The starting design is a 125-residue nanobody modelled against a DUF551 domain-containing protein from Peptoclostridium. All structures and changes in binding described here are computed, and none has been measured.

Target sequence: MKTWEMIKAFSENPNLVFINKRLEEDEPSLRLKFMEGILVWTKDGKHPYDSEFTISKRVLNDEWIPEEE

Starting nanobody: QVQLVESGGGSVQAGGSLRLSCAASGQTLSTWTVGWFRQAPGKEREGVAALRPLTGKTYYADSVKGRFTVSLDNAKNTVYLQMNSLKPEDTALYYCAANSNLRRPPLRPESYDYWGQGTQVTVSA

In silico complex, binder last:
Amino acid sequence: MKTWEMIKAFSENPNLVFINKRLEEDEPSLRLKFMEGILVWTKDGKHPYDSEFTISKRVLNDEWIPEEE
Amino acid sequence: QVQLVESGGGSVQAGGSLRLSCAASGQTLSTWTVGWFRQAPGKEREGVAALRPLTGKTYYADSVKGRFTVSLDNAKNTVYLQMNSLKPEDTALYYCAANSNLRRPPLRPESYDYWGQGTQVTVSA
């Protein structure tokens, strides 16, 4: 899904975890999720990797995959 | 935070059809996992069908595959279980359940935090 759709999905369900399609090849463990009310990058699902998610021009056109079991 | 209300249960002869409904309030189900479970007297609650609308994935117990279909009406925030070719062994109390964590197994009762009250389905020979 597109970045806009991913943000909408988070507004409906903050427990979602997303994979960025562009970053997956180089960073296969990288995930986007909420931690303590802030949207953050994480590699282990438990600790912030680079603390906060920011919307860049490149990110606006990214595609995202919801993580499942 | 979310409330689930099942309806559509009843009595039917073997070979018949029923459609169960699960109306949800307090949260939109389009980004959740929604499951149908059933429990017969003296048995444990078992997973029947589940849907993840966000990914379009559906899950079925082997015993109902090809006979039961789960679907969501986003506009009504309502999940349906279409039950065809019903058998006496499908007789049970049917529950709707919902869970916001898509990483939990979809047919396990332990994966679900919110449950409806149940609706009785009785299939006579």

Residues are numbered sequentially along each chain, without an antibody numbering scheme. In CDR1, S30, T31 and W32 meet the target's helical A9 and E12 and the following loop residue, N13. In CDR2, L54 rests against target M1, L16 and P66, while R52, T55, K57 and Y59 surround E68 in the target's acidic tail. In CDR3, S100 hydrogen-bonds to target N13 and N15, L102 lies against target L16, and R103 forms a salt bridge with target E67. Each step edits the nanobody and is compared with the working design, the best so far.

## Step 1: R52G+R104G+P105L

R52G+R104G+P105L is predicted to weaken binding greatly. R52 had formed salt bridges with target E68 and E69, whereas R104 only grazed E69 and P105 made no lasting contact. The variant cannot be placed reliably on the target. Lost charge pairing is a plausible cause, though the two new glycines may also loosen the loops.

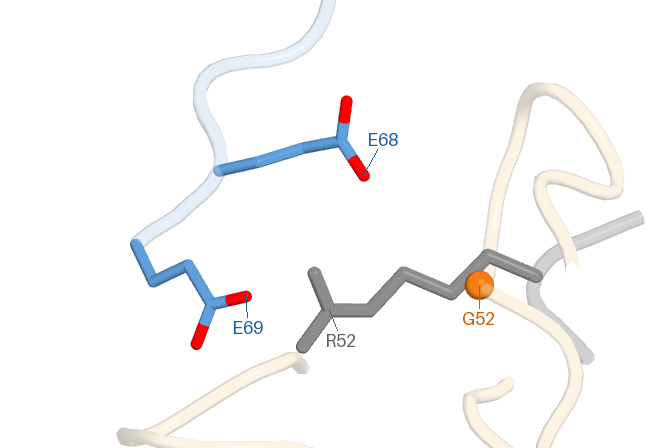
R52G overlaid on the earlier pose near target E68 and E69, with the old side chain gray, the new one orange and target residues blue. The close-ups each come from a single predicted structure, whose polar contacts are dashed; the description keeps to bonds found in a majority of the models.

## Step 2: T31R+R52Y+R103Y

In this binder, T31R+R52Y+R103Y sharply reduces predicted binding, leaving no dependable pose. Tyrosines replace two arginines that paired with the target's acidic tail, and a long arginine replaces the threonine nestled against target A9 and E12. Any of the three could be responsible.

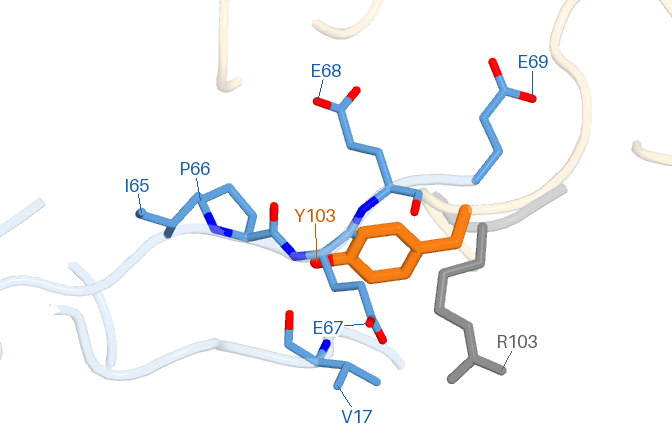
R103Y overlaid on the earlier pose near target V17, E67 and E68.

## Step 3: T31L+K57N+S100Y

When T31L+K57N+S100Y is modelled, the complex is strongly destabilized and its arrangement becomes uncertain. K57N gives up a salt bridge to target E68. The other edits enlarge two small residues whose backbones hydrogen-bond to target N13, so crowding is possible. The starting design remains the working design.

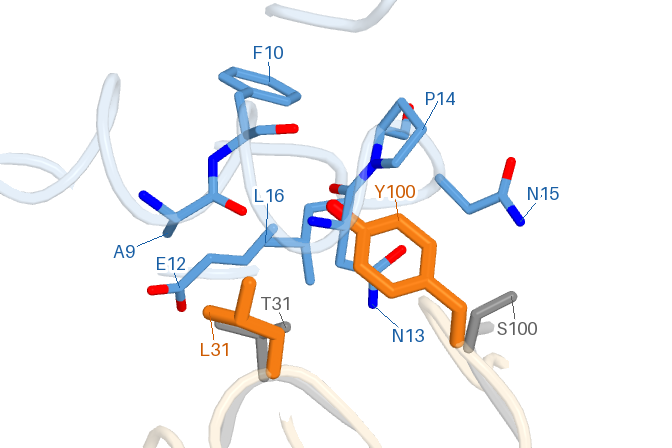
T31L and S100Y overlaid on the earlier pose near target A9, E12, N13 and N15.

## Step 4: G56D

The G56D variant is predicted to bind more tightly than the working design. Neither glycine nor aspartate at this CDR2 position touches the target consistently, and Y59 loses its hydrogen bond to target E68, so the contacts do not explain the gain. G56D is carried forward.

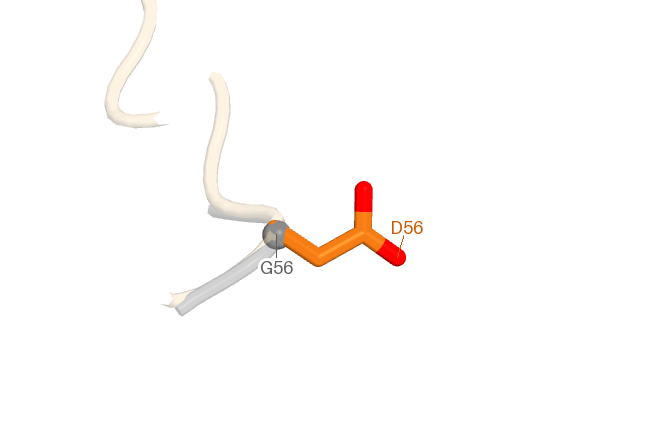
G56D, with no target residue close enough to be drawn.

## Step 5: Q27N

Q27N has essentially no effect on predicted binding. The glutamine only brushed target E12, while the shorter asparagine hydrogen-bonds to its backbone and the binder's T28 settles against it. These peripheral contacts apparently add little, and Q27 stays.

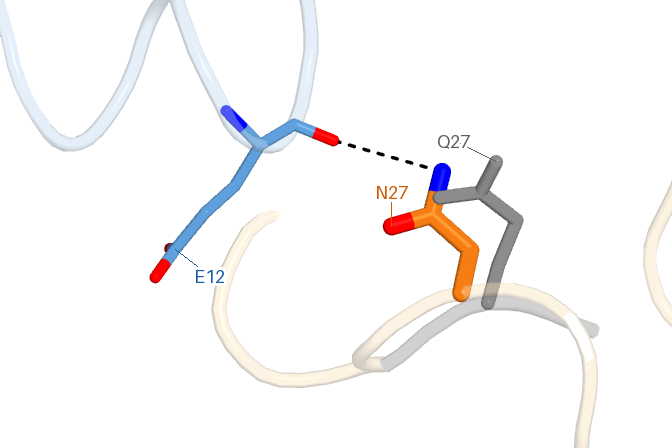
Q27N beside target E12.

## Step 6: L54A

Here L54A greatly reduces predicted binding, and no reliable pose emerges. The leucine had covered a hydrophobic patch formed by target M1, L16 and P66. Alanine's methyl group is probably too small to span it, which suggests that this packing anchors CDR2.

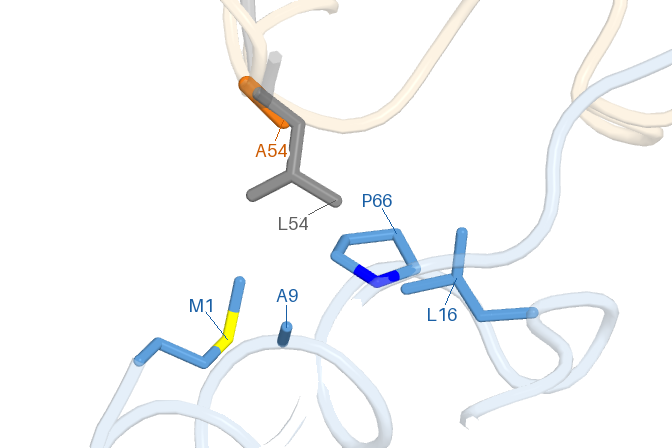
L54A overlaid on the earlier pose among target M1, A9, L16 and P66.

## Step 7: S30R

With S30R, the modelled complex is stabilized. The serine made only marginal contact with target E12 in the working design, but arginine forms a salt bridge with it, and the binder's T28 also packs against it. The new charge pair seems to outweigh the nearness of the target's positive K8. S30R is kept.

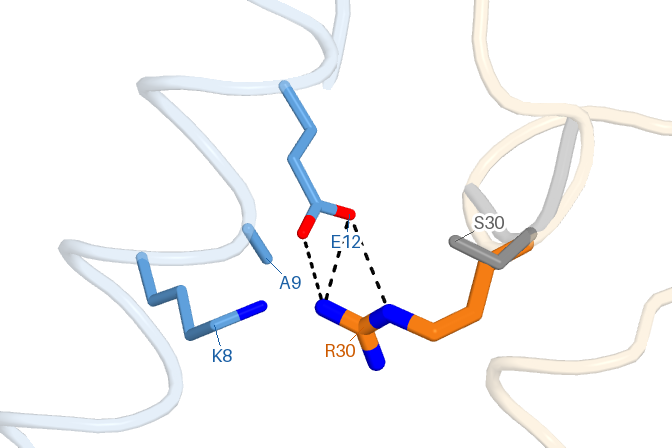
S30R beside target K8, A9 and E12.

## Step 8: T55L+N99S+L102F

Against the working design, T55L+N99S+L102F is expected to bind more weakly. L55 still lies against target P66 and E68 but lacks threonine's hydrogen bond to E68, although the binder's Y59 regains one. F102 keeps contact with target L16 and adds E68, while neighbouring R103 loses its packing on target V17 and E67. Position 99 has no regular contact either way. The missing hydroxyl and the disturbed CDR3 are both possible causes.

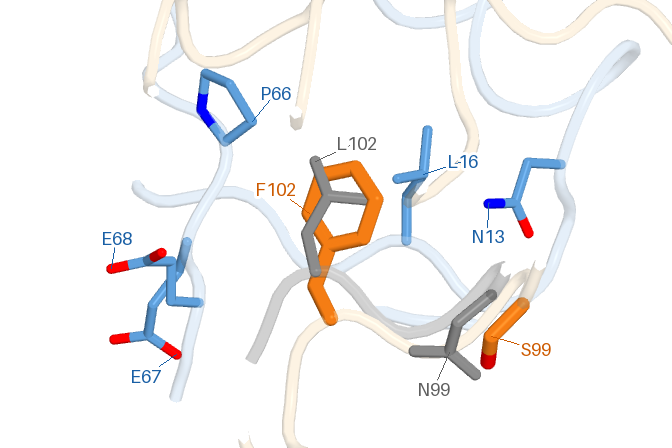
L102F and N99S, with target N13, L16, P66, E67 and E68.

## Step 9: R30K

R30K weakens predicted binding. Lysine remains close to target K8 but makes no salt bridge with E12, and the binder's T28 loses its packing there. Positive charge alone seems insufficient: arginine's longer reach and broad guanidinium group probably let it engage the glutamate.

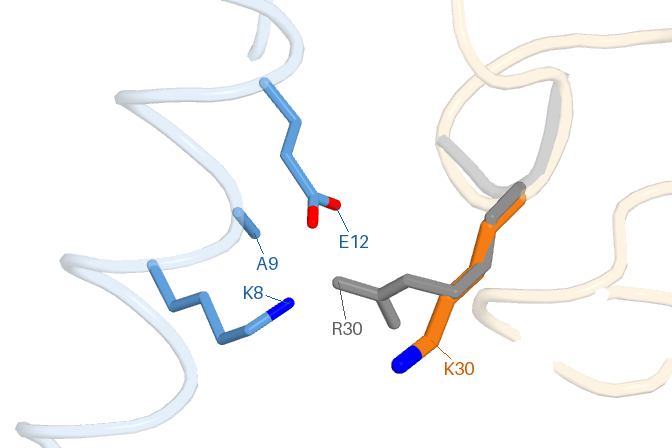
R30K beside target K8, A9 and E12.

## Step 10: R30A+T31S+L102F

In this binder, R30A+T31S+L102F reduces predicted binding. Alanine forfeits the salt bridge to target E12, and S31 gains a hydrogen bond to E12 but no longer packs against target A9. F102 adds contacts with target E68 and the E69 backbone, yet R103 again loses its packing on target V17 and E67. The result fits a preference for R30 without isolating it.

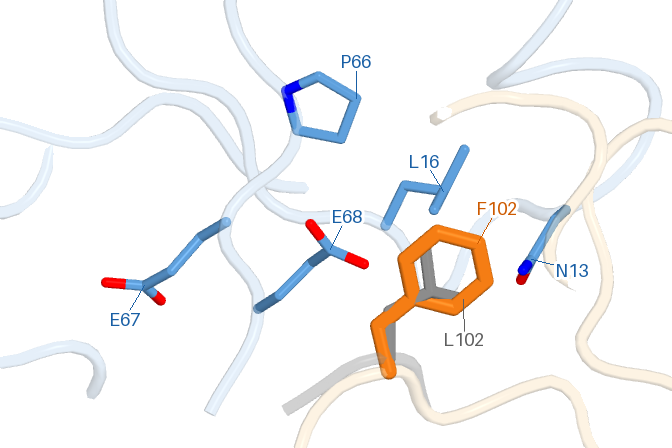
L102F among target L16, P66, E67 and E68.

## Step 11: T55E

Modelling T55E strongly destabilizes the complex, which has no trustworthy pose. Threonine had fitted against target P66 and hydrogen-bonded to E68. Glutamate removes the hydroxyl and would bring a negative charge beside the acidic tail, where repulsion is likely.

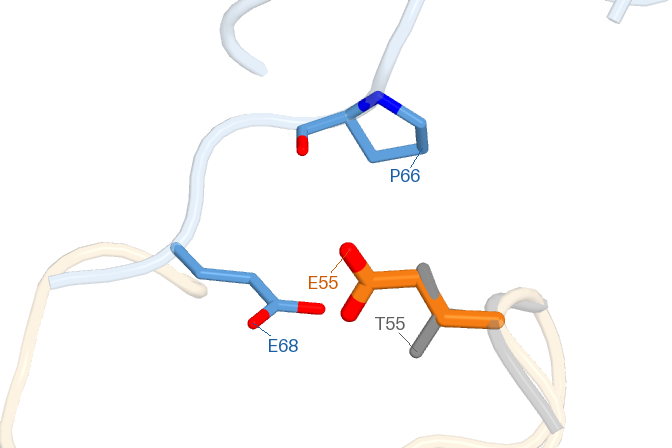
T55E near target P66 and E68.

## Step 12: V34L+K57N+R104K

The V34L+K57N+R104K variant is predicted to bind more tightly than the working design. N57 trades lysine's salt bridge with target E68 for a hydrogen bond, K104 just reaches target E69, and position 34 stays out of contact. Elsewhere, the binder's Q27 and R52 gain hydrogen bonds to the backbones of target E12 and E69, respectively, while T28 loses its packing. The source of the gain is unclear, but position 57 evidently tolerates a neutral residue. All three edits are kept.

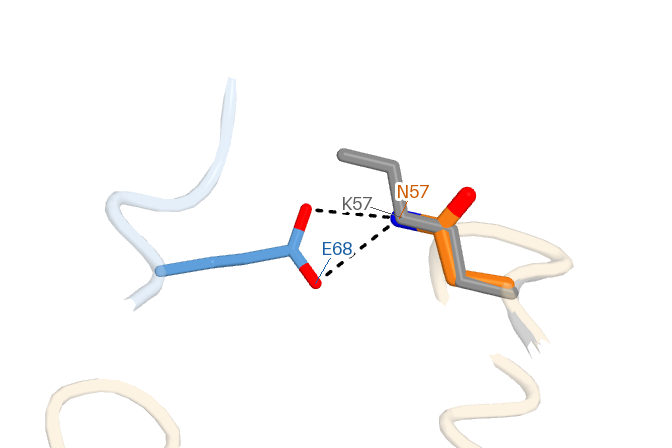
K57N beside target E68.

## Step 13: T33S+N57R+N99S

T33S+N57R+N99S improves predicted binding. R57 restores a salt bridge to target E68 in place of asparagine's hydrogen bond, while positions 33 and 99 have no persistent contact before or after. The salt bridge is the visible change, but indirect effects of the serines cannot be excluded. This variant becomes the working design.

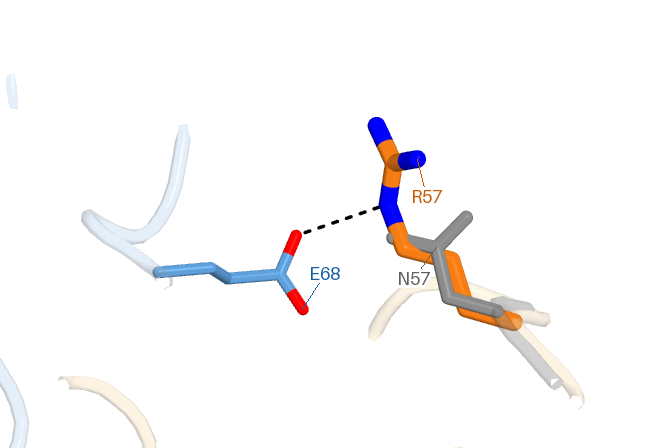
N57R beside target E68.

## Step 14: R103H

In the working design, R103H markedly reduces predicted binding. The arginine hydrogen-bonded to the backbone of target N15 and packed against V17 and E67. Histidine keeps that packing and hydrogen-bonds to E67, but loses the N15 link. The binder's R52 also loses its bond to the target E69 backbone, and L54 its contact with target A9. The new contacts apparently cannot replace arginine's reach and charge.

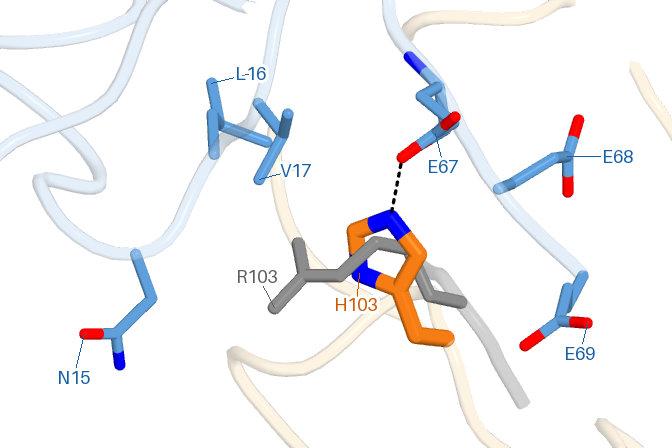
R103H among target N15, V17, E67 and E68.

## Step 15: R52Y

When R52Y is modelled alone, the complex is destabilized. Tyrosine lies against target E68 but makes neither arginine's salt bridge to it nor its hydrogen bond to the E69 backbone, and L54 loses contact with target A9. Bulk seems an inadequate substitute for charge here.

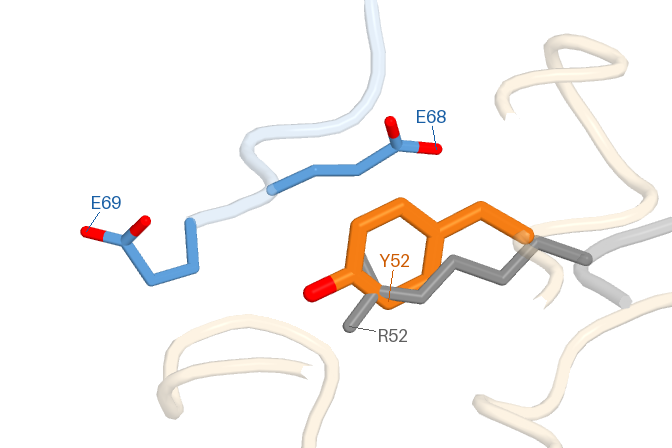
R52Y beside target E68 and E69.

## Step 16: R52T

The R52T variant is expected to bind far more weakly than the working design. Threonine loses both links to the tail and instead touches target Y49 and D50, suggesting a shifted pose, while L102 loses contact with target E68. Being short as well as neutral may explain why it fares worse than tyrosine.

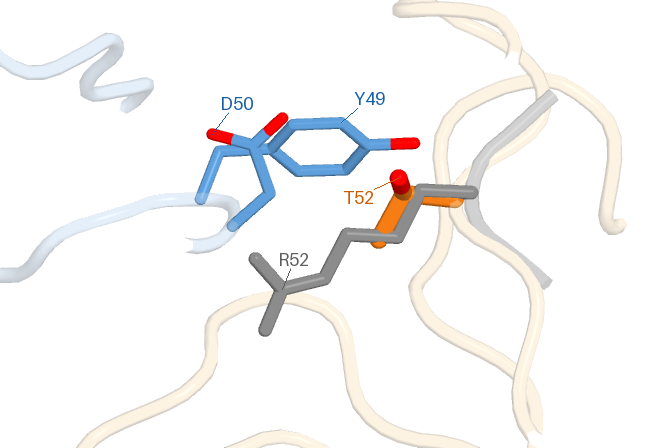
R52T near target Y49 and D50, with the old binder overlaid on the new pose.

## Step 17: Y59F+S100G+L102P

Y59F+S100G+L102P greatly weakens predicted binding. F59 gives up only a glancing contact with target E68. G100 keeps the backbone bond to target N13 but loses serine's bond to N15. P102 still touches target L16 but loses the packing on E68 and the backbone pairing with E69, as might be expected of a residue with no amide hydrogen. The CDR3 losses look more serious, though neither is isolated.

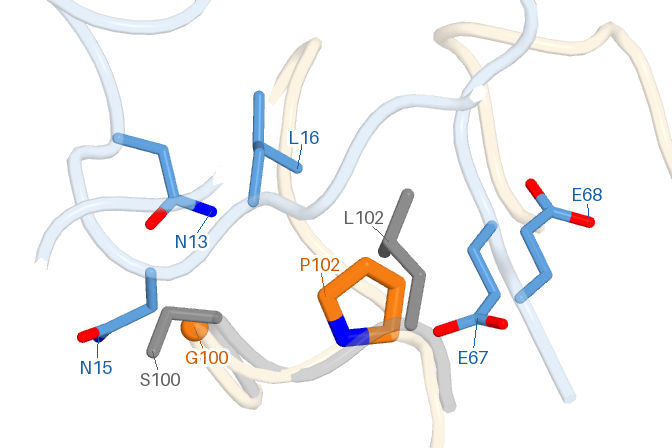
L102P and S100G near target N13, N15, L16 and E68.

## Step 18: T55L

On its own, T55L sharply reduces predicted binding. Leucine preserves the packing on target P66 and E68 but cannot hydrogen-bond to E68. Although the binder's R57 and Y59 gain contacts with that glutamate, R52 and L102 both lose their bonds to the target E69 backbone. Together with T55E, this suggests that a compact hydroxyl side chain helps seat the tail.

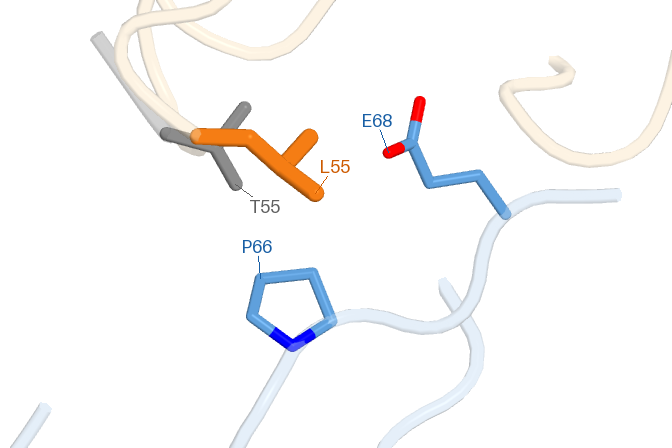
T55L beside target P66 and E68.

## Step 19: S100K+L102T+R103S

With S100K+L102T+R103S, the modelled complex is severely destabilized and no convincing pose remains. The edits replace both CDR3 residues that hydrogen-bonded to target N15 and shrink the leucine lying against target L16 and E68. Their separate effects cannot be distinguished, and none is kept.

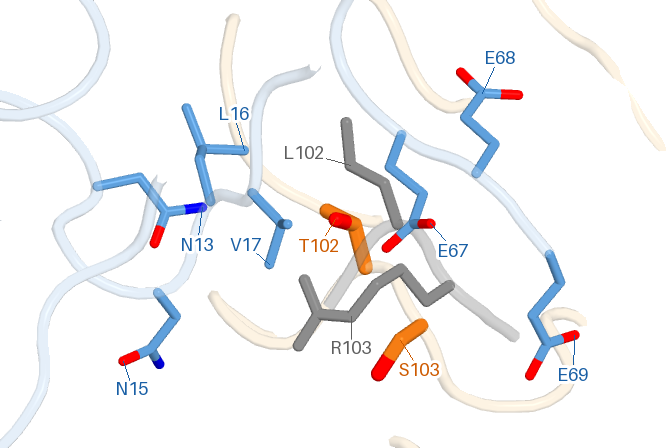
R103S and L102T overlaid on the earlier pose near target N15, L16, V17, E67 and E68.

## The final design and what the target favors

The best design is that of step 13, which differs from the start by S30R+T33S+V34L+G56D+K57R+N99S+R104K. Its interface is modelled with confidence, and it is predicted to bind far better than the starting nanobody.

Final sequence: QVQLVESGGGSVQAGGSLRLSCAASGQTLRTWSLGWFRQAPGKEREGVAALRPLTDRTYYADSVKGRFTVSLDNAKNTVYLQMNSLKPEDTALYYCAASSNLRKPPLRPESYDYWGQGTQVTVSA

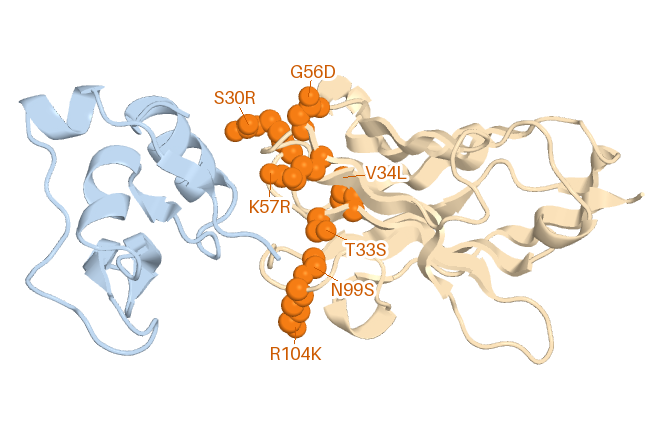
The final complex, with the target pale blue, the binder pale orange and side chains that differ from the start as orange spheres.

The predictions favor a binder that covers the target's hydrophobic patch and surrounds its acidic tail with positive charges and hydrogen-bond donors. Single edits support leucine at binder position 54 for the patch, arginine at 52 and threonine at 55 for target E68, arginine at 103 for the target N15 backbone, and arginine at 30 for target E12. D56 is also favored, for reasons the contacts do not reveal. Combined edits give weaker support to T31, S100 and L102, and to arginine at 57, where asparagine is tolerated.

The predictions disfavor shrinking L54, placing an acidic or bulky hydrophobic residue at 55, and replacing the arginines at 30, 52 or 103, even with lysine at 30 or histidine at 103. Extra contacts appear to be worth little when they come at the expense of these anchors.